# Designing a minibinder for a Zf-HC2 domain-containing protein

The target is a Zf-HC2 domain-containing protein from Acidimicrobiia, or possibly one domain of it. The site is largely helical, with a loop running through it.

Target sequence: MSVKKMNCREVGRRLQTYLDGELTDDRIEAIKQHLDACSRCGLEADVFNQIKADLAGISPTPDAAALRRLREFTEQIAQNASSQTP

The binder has 91 residues and four helices.

Starting design: SSESLKELVSLLQKLIGALEALEDGKVSKKKLTKAIKGLEKFFKKNPGKISKKILEKAKKALKELEEDPSFAAAFSKLMAVVKDAIAKAPQ

Here is the predicted structure of the unmutated complex.
Amino acid sequence: MSVKKMNCREVGRRLQTYLDGELTDDRIEAIKQHLDACSRCGLEADVFNQIKADLAGISPTPDAAALRRLREFTEQIAQNASSQTP
Amino acid sequence: SSESLKELVSLLQKLIGALEALEDGKVSKKKLTKAIKGLEKFFKKNPGKISKKILEKAKKALKELEEDPSFAAAFSKLMAVVKDAIAKAPQ
Repeated sequence: MSVKKMNCREVGRRLQTYLDGELTDDRIEAIKQHLDACSRCGLEADVFNQIKADLAGISPTPDAAALRRLREFTEQIAQNASSQTP
Repeated sequence: SSESLKELVSLLQKLIGALEALEDGKVSKKKLTKAIKGLEKFFKKNPGKISKKILEKAKKALKELEEDPSFAAAFSKLMAVVKDAIAKAPQ
């Protein structure tokens, strides 16, 4: 009579695979019950589903210059974080 | 803080990786969705831990991606969260 309950971290780790219907283990029902009972995880699932719906039916190619500038910014803050002494 | 900057870097690297996978024709909408959600959570959770200067630069970089019609809806909430974090950041 052991019912495995999943915590928010365990659910979050599997949430996107679950929502895509690709999860293959016995935790599907436990995730479903957790999403119904936990408003935080339920809202997180709604956000994932909304983003998936927004991306559905498109095959986007990101703007190369925008991606390059994001990469440059990320490198700049990485250098800042690593060059600061504690 | 340095730890918050390292977390932001990690999340941005995940976003870049997801975008690069799309560019290469590999479907990674799952990775993109997760990366966007992770950044939303970061900016909501860490007001005041990232300087206003860095937040403004992040907004500028992310806005260029949002201006692409293919990504505008997907980035809409993230941009709202970043703008709110900037409004709440101390000078």

Structures and outcomes here are computed, not measured, and each verdict on binding comes from a predicted interface. A script chooses the edits, always in the binder. Each variant is built from the running best and compared with it. The starting design has no reliable placement on the target.

## The binder's helices

What happens with Glu20Asn in helix 1 and Leu32Arg in helix 2? Neither original residue has a known partner on the target.

Result: The pair is computed to be unfavorable and is dropped. The placement remains uncertain, so contacts cannot explain why.

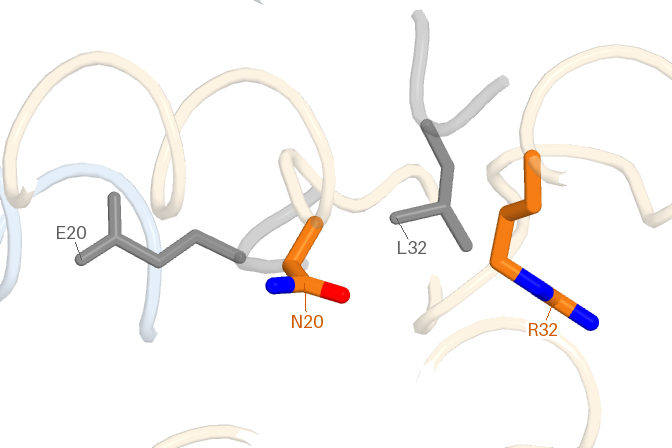
Glu20Asn and Leu32Arg, with the old binder laid onto the new pose, old side chains gray and new ones orange; no target residue (blue in close-ups) is near enough to draw. Each close-up shows one of several predicted models, with close polar atoms joined by dashes; the text goes by what most predictions agree on, which may be fewer bonds.

How about Leu65Glu in helix 3 with Ala73Ile in helix 4? Again, the old residues have no dependable contacts.

Result: This variant is also computed to be unfavorable and is set aside, with no trustworthy interface to interpret.

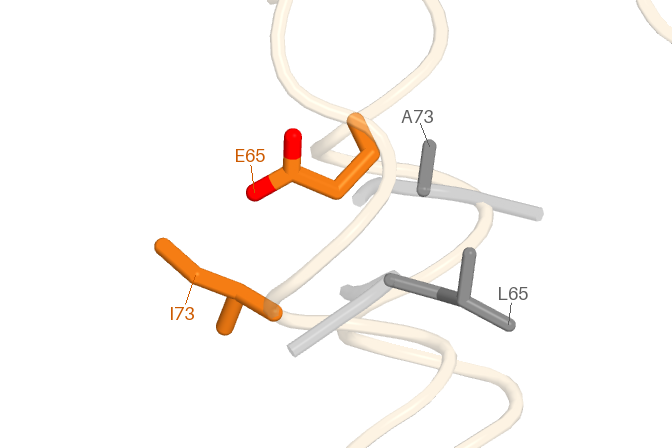
Leu65Glu and Ala73Ile, with the old binder laid onto the new pose and no target residue near enough to draw.

What do Glu23Met in helix 1 and Ser70Lys in helix 4 do? Both raise the net charge, at positions with no established contacts.

Result: The computed effect is neutral, and the placement is still unresolved. The starting design remains the running best.

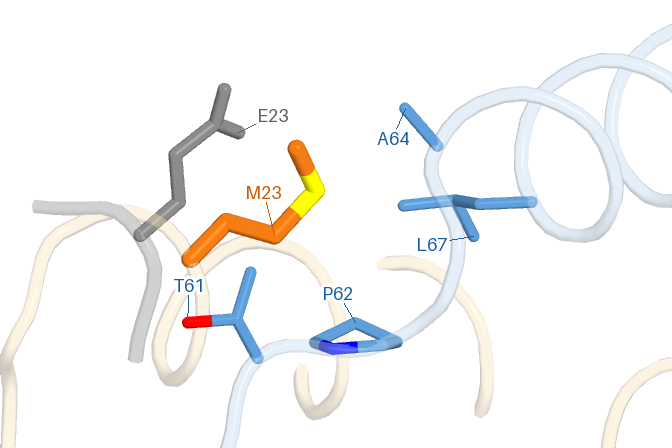
Glu23Met with the target's Thr61, Pro62, Ala64 and Leu67.

What if two lysines in helix 2, neither with a known partner, are replaced through Lys29Asn and Lys37Phe?

Result: The change is computed to be strongly favorable, and this variant becomes the running best. The binder now has a defined position, with Asn29 against the target's Leu55 and Phe37 against its Glu44, Val47 and Phe48. An aromatic ring probably suits that largely nonpolar patch better than a charged lysine, though the two edits are not separated.

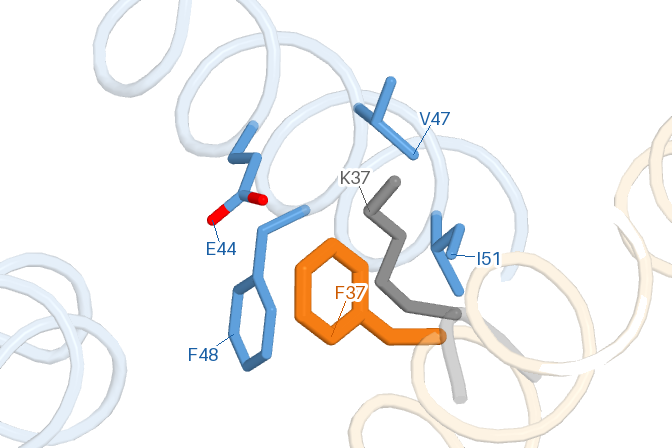
Lys37Phe with the target's Glu44, Val47, Phe48 and Ile51.

## Along the binder's contact face

What follows from Phe37Lys together with Ala58Ile? Phe37 covers the patch just described, while Ala58 in helix 3 rests against the target's Phe73.

Result: These edits are computed to be strongly unfavorable and are discarded. The binder loses its defined position even though Asn29 remains. That fits an anchoring role for Phe37, but the larger isoleucine could also crowd the target's Phe73.

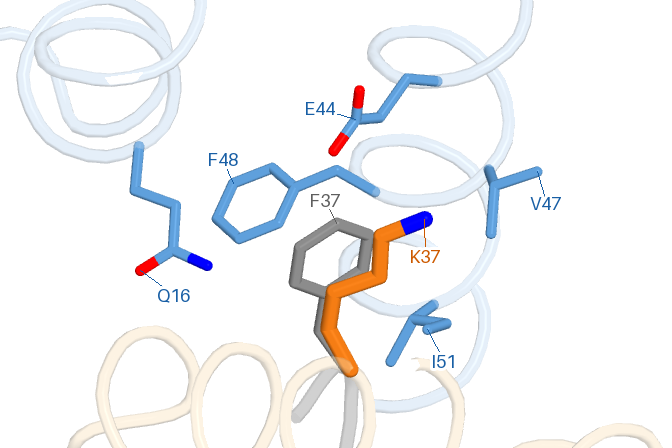
Phe37Lys with the target's Gln16, Glu44, Val47, Phe48 and Ile51.

How does the binder respond to Glu40Arg and Asp68Met? Glu40 in helix 2 only grazes the target's Val47 and Ile51, and Asp68, in a loop, brushes its Thr61, Pro62 and Asp63.

Result: Computed to be favorable, both edits enter the running best. Arg40 settles against the target's Val47, and Met68 against its Pro62 and Asp63. Elsewhere, binder Lys34 gains a salt bridge to target Asp20, binder Ala74 a backbone hydrogen bond to target Asp54, and binder Lys77 contact with target Ile51. Removing negative charges near the target's acidic residues may help, as may the longer side chains.

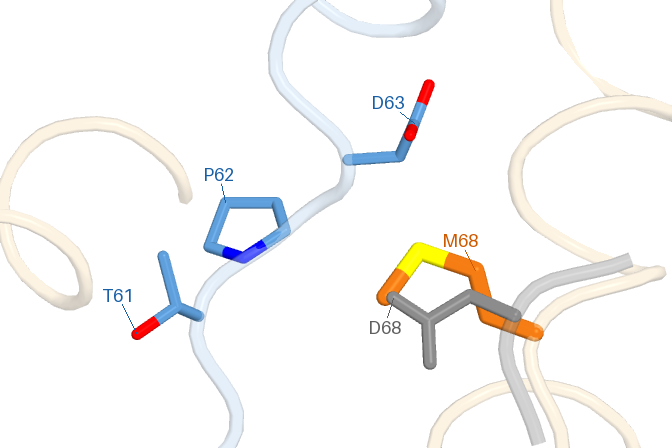
Asp68Met with the target's Thr61, Pro62 and Asp63.

What comes of Gly38Asn with Phe71Leu? Gly38 in helix 2 has no consistent partner, whereas Phe71 in helix 4 lies against the target's Pro60 and Pro62.

Result: The combination is computed to be favorable and is carried forward. Asn38 hydrogen-bonds to the target's Gln16, and Leu71 retains only the Pro60 contact. Binder Glu23 loses touch with target Pro62, and binder Lys77 with target Ile51. The new amide bond partner is a plausible source of the gain, although leucine may also fit more easily.

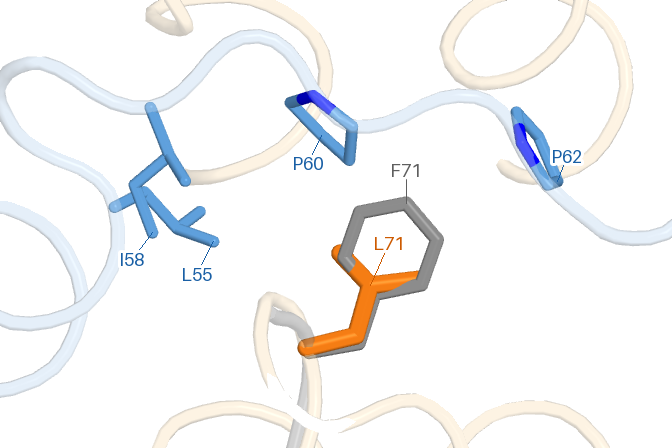
Phe71Leu with the target's Leu55, Ile58, Pro60 and Pro62.

## Around the target's central loop

What about Lys30Ile and Met68Tyr? Binder Lys30 touches the target's Asp20 and forms a salt bridge with its Glu22, while Met68 rests on its Pro62.

Result: The variant is computed to be unfavorable, so the running best stands. Ile30 reaches the target's Asp20, Phe48 and Lys52. Tyr68 lies against its Pro62 and Asp63 and hydrogen-bonds to the Asp63 backbone. These additions may not repay the lost salt bridge and a nonpolar group beside an acid, or tyrosine may itself fit poorly.

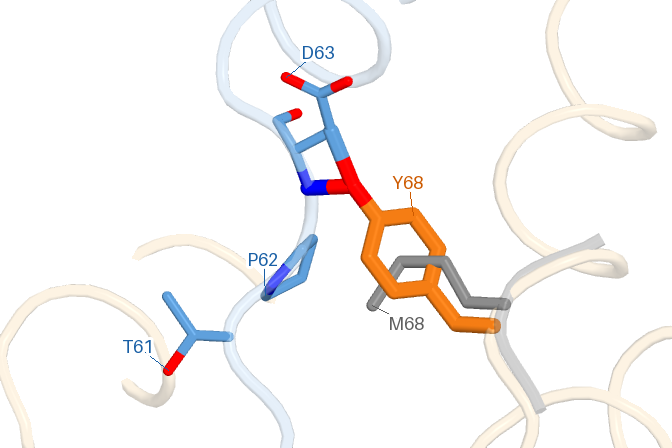
Met68Tyr with the target's Thr61, Pro62 and Asp63.

And if Met68Tyr is paired with Asn29Trp? Met68 again starts on the target's Pro62, and Asn29 both touches its Leu55 and hydrogen-bonds to that residue's backbone.

Result: This pairing is computed to be strongly unfavorable and is not kept. Trp29 still touches Leu55 but loses the hydrogen bond. Tyr68 makes the same contacts as before and adds the target's Thr61. Binder Leu19 and Leu71 leave the target's prolines, while binder Ile36, Ala61 and Leu65 gain contacts. The bulky rings may shift the fit, and tryptophan may forfeit a useful polar anchor.

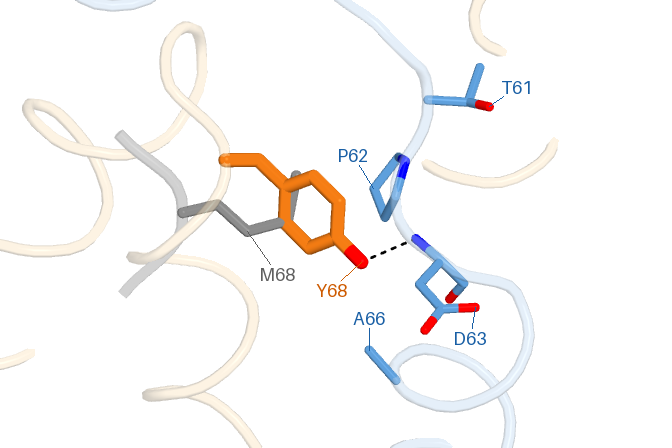
Met68Tyr with the target's Thr61, Pro62, Asp63 and Ala66.

What is the effect of Leu22Met and Ala74Tyr? Binder Leu22 meets the target's Pro60, and Ala74 sits against its Leu55 while making a backbone hydrogen bond to its Asp54.

Result: The outcome is computed to be strongly unfavorable, and both edits are dropped. Met22 keeps the Pro60 contact, and Tyr74 touches Asp54 and Leu55 without the hydrogen bond. Binder Ala73 loses target Asp54 and binder Ile54 loses target Phe73, although binder Lys41 and Ala61 gain contacts. Tyrosine probably obstructs the close approach that alanine allows, but methionine may contribute too.

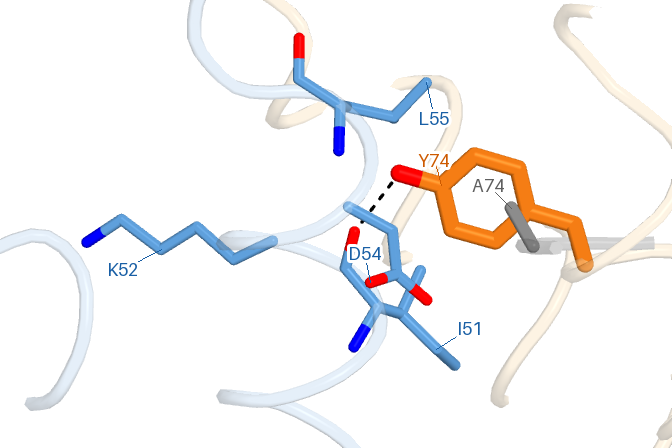
Ala74Tyr with the target's Ile51, Lys52, Asp54 and Leu55.

## Near the target's Gln16 and Asp20

How do Val27Ile and Lys34Gly fare? Val27, in a binder loop, skims the target's Ile58. Lys34 lies along its Gln16 and Phe48 and forms a salt bridge with its Asp20.

Result: The pair is computed to be neutral, leaving the running best as it is. Ile27 skims the target's Pro60, and Gly34 keeps only faint contact with Gln16 and Phe48. The lost salt bridge carries no evident cost, which suggests it is not essential.

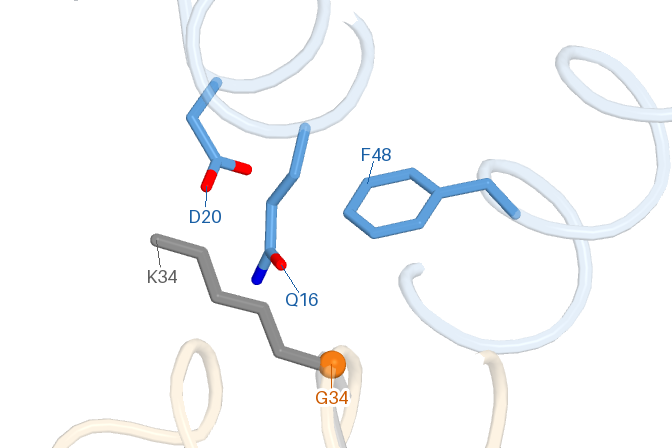
Lys34Gly with the target's Gln16, Asp20 and Phe48.

What if the same lysine changes through Lys34Arg, alongside Leu65Phe? Leu65 in helix 3 only lightly contacts the target's Pro62, Ala66 and Leu70.

Result: Together they are computed to be favorable, giving a new running best. Arg34 keeps the lysine's contacts and adds a salt bridge to the target's Glu22. Phe65 nestles among its Pro62, Ala66, Leu67 and Leu70, while binder Glu64 fits less closely against target Arg69. Since glycine is tolerated at position 34, the ring filling a nonpolar hollow is the likelier explanation, though neither edit is tested alone.

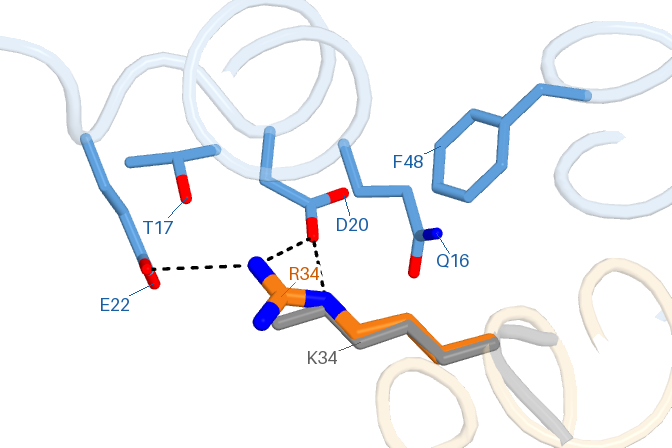
Lys34Arg with the target's Gln16, Thr17, Asp20, Glu22 and Phe48.

## Binder helix 1 and the rest of the interface

What do Val9Ala and Gln13Arg bring to helix 1? Val9 lies against the target's Ile77 and Ala78, and Gln13 just reaches its Thr74.

Result: Computed to be neutral, the edits are not retained. Ala9 keeps both contacts, and Arg13 forms a salt bridge with the target's Glu75. A charge pair exposed to water may be worth little.

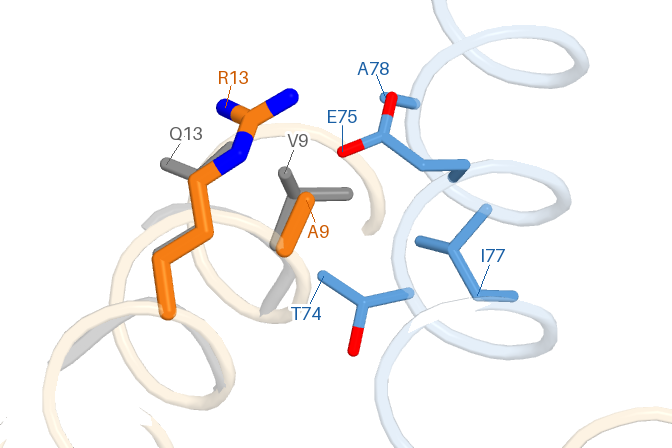
Val9Ala and Gln13Arg with the target's Thr74, Glu75, Ile77 and Ala78.

What happens with Leu22Ile and Ser70Glu? Leu22 now contacts the target's Pro60 and Pro62, and Ser70 hovers near its Asp54, Ile58 and Pro60.

Result: The computed outcome is essentially unchanged, as is the running best. Ile22 holds both prolines, and Glu70 leans on the target's Ile58 and Pro60. The similar side chain at 22 seems to do the same job, and the added contact at 70 brings no clear benefit.

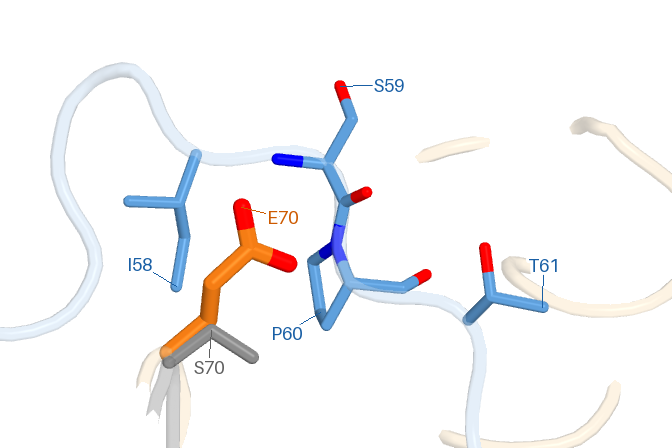
Ser70Glu with the target's Ile58, Ser59, Pro60 and Thr61.

How does Val9Ala do alongside Lys41Arg? Val9 starts against the target's Ile77 and Ala78, while Lys41 makes slight contact with its Glu44.

Result: This too is computed to be neutral and is left behind. Ala9 again preserves its contacts, Arg41 brushes the target's Gly12, Leu15 and Gln16, and binder Gln13 moves against target Thr74. Position 9 appears to accept either small nonpolar residue.

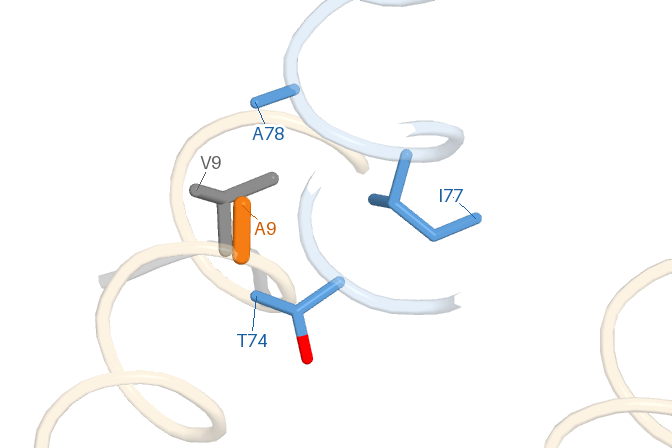
Val9Ala with the target's Thr74, Ile77 and Ala78.

What about Ile16Gln with Lys77Arg? Binder Ile16 spans the target's Leu70, Arg71 and Thr74. Binder Lys77 touches its Gln50 and forms a salt bridge with its Asp54.

Result: The net effect is computed to be neutral, so neither edit stays. The new glutamine retains only the Arg71 contact, and binder Ala61 loses target Leu70. Arg77 keeps the salt bridge, hydrogen-bonds to the target's Gln50 and reaches its Ile51. A loss in one place may offset a gain in the other.

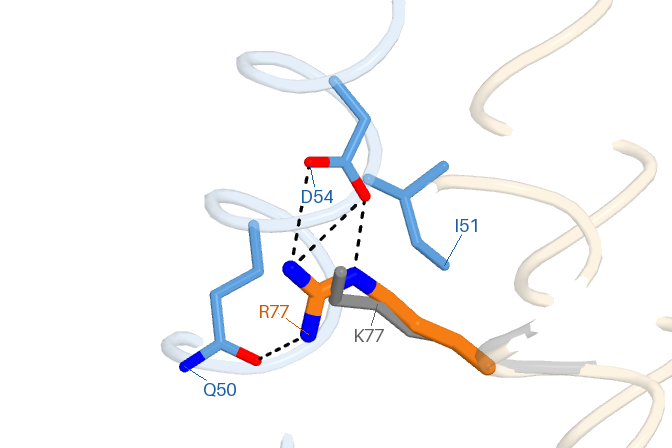
Lys77Arg with the target's Gln50, Ile51 and Asp54.

What follows from Phe37Leu and Met68Ser? Phe37 now touches the target's Gln16, Glu44, Val47, Phe48 and Ile51, and Met68 rests on its Pro62.

Result: The variant is computed to be unfavorable and is discarded. Leu37 reaches only Val47 and Phe48, Ser68 has no lasting partner, and binder Arg34 loses target Phe48. Both smaller side chains probably leave target surface uncovered, and their shares of the loss cannot be separated.

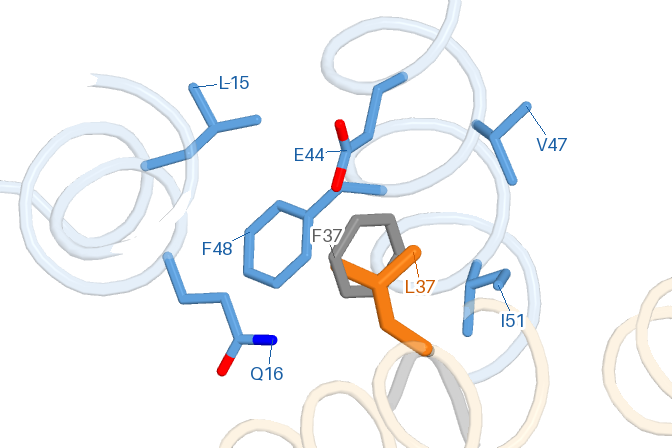
Phe37Leu with the target's Leu15, Gln16, Glu44, Val47, Phe48 and Ile51.

What do Leu12Ile and Gln13Met change? Binder Leu12 sits against the target's Phe73 and Thr74, and Gln13 grazes its Thr74.

Result: The edits are computed to be neutral and are not adopted. Ile12 adds the target's Leu70, and Met13 takes up contact with its Thr74 while binder Ile16 gives that contact up. The nonpolar coverage seems mostly to be redistributed.

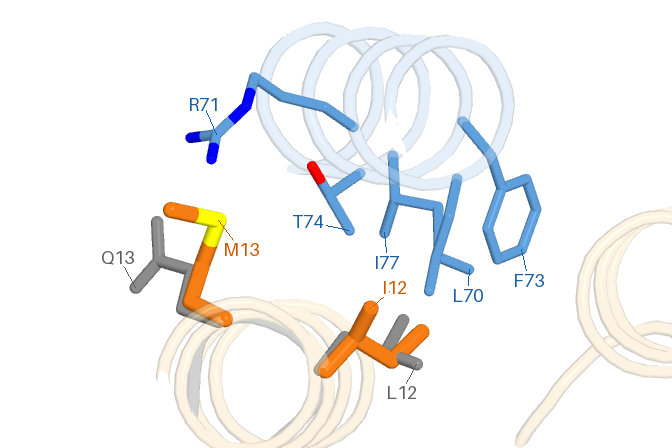
Leu12Ile and Gln13Met with the target's Leu70, Arg71, Phe73, Thr74 and Ile77.

## What the target asks of a binder

The best design overall carries Lys29Asn, Lys34Arg, Lys37Phe, Gly38Asn, Glu40Arg, Leu65Phe, Asp68Met and Phe71Leu. It is computed to be far more favorable than the start, with a confidently predicted interface.

Final design: SSESLKELVSLLQKLIGALEALEDGKVSNKKLTRAIFNLRKFFKKNPGKISKKILEKAKKALKEFEEMPSLAAAFSKLMAVVKDAIAKAPQ

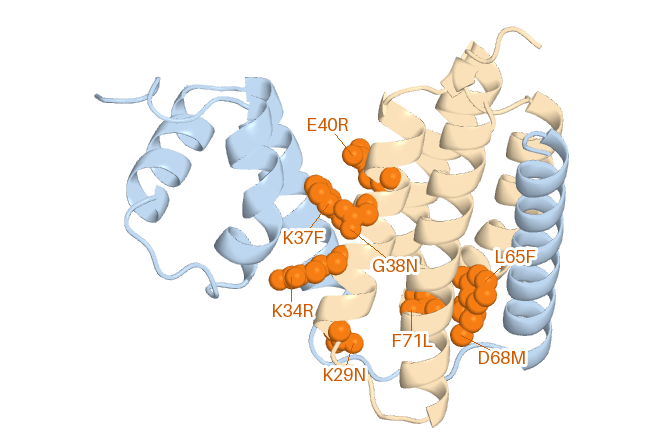
The final complex, with the target pale blue, the binder pale orange and side chains that differ from the start as orange spheres.

Because the edits come in pairs, individual roles remain inferences. The predictions favor phenylalanine at binder position 37, over the target's Val47, Phe48 and Ile51, and at position 65, among its Pro62, Ala66, Leu67 and Leu70. They favor medium-sized nonpolar residues at binder positions 22, 68 and 71 against the target's loop prolines. Binder helices 1 and 3 cover the target's Leu70, Phe73 and Ile77, and helix 1 tolerates modest substitutions.

The favored polar contacts are binder Asn29 to the target's Leu55 backbone, Asn38 to its Gln16, and the backbone of a small Ala74 to its Asp54. Positive side chains at binder positions 30, 34 and 77 complement the target's Asp20, Glu22 and Asp54, although an extra salt bridge does not ensure a predicted gain.

The predictions disfavor variants with bulky rings at binder positions 29, 68 or 74, lysine or leucine at 37, isoleucine at 30 or 58, or serine at 68. They favor covering the target's nonpolar patches while keeping side chains compact where the two backbones come close.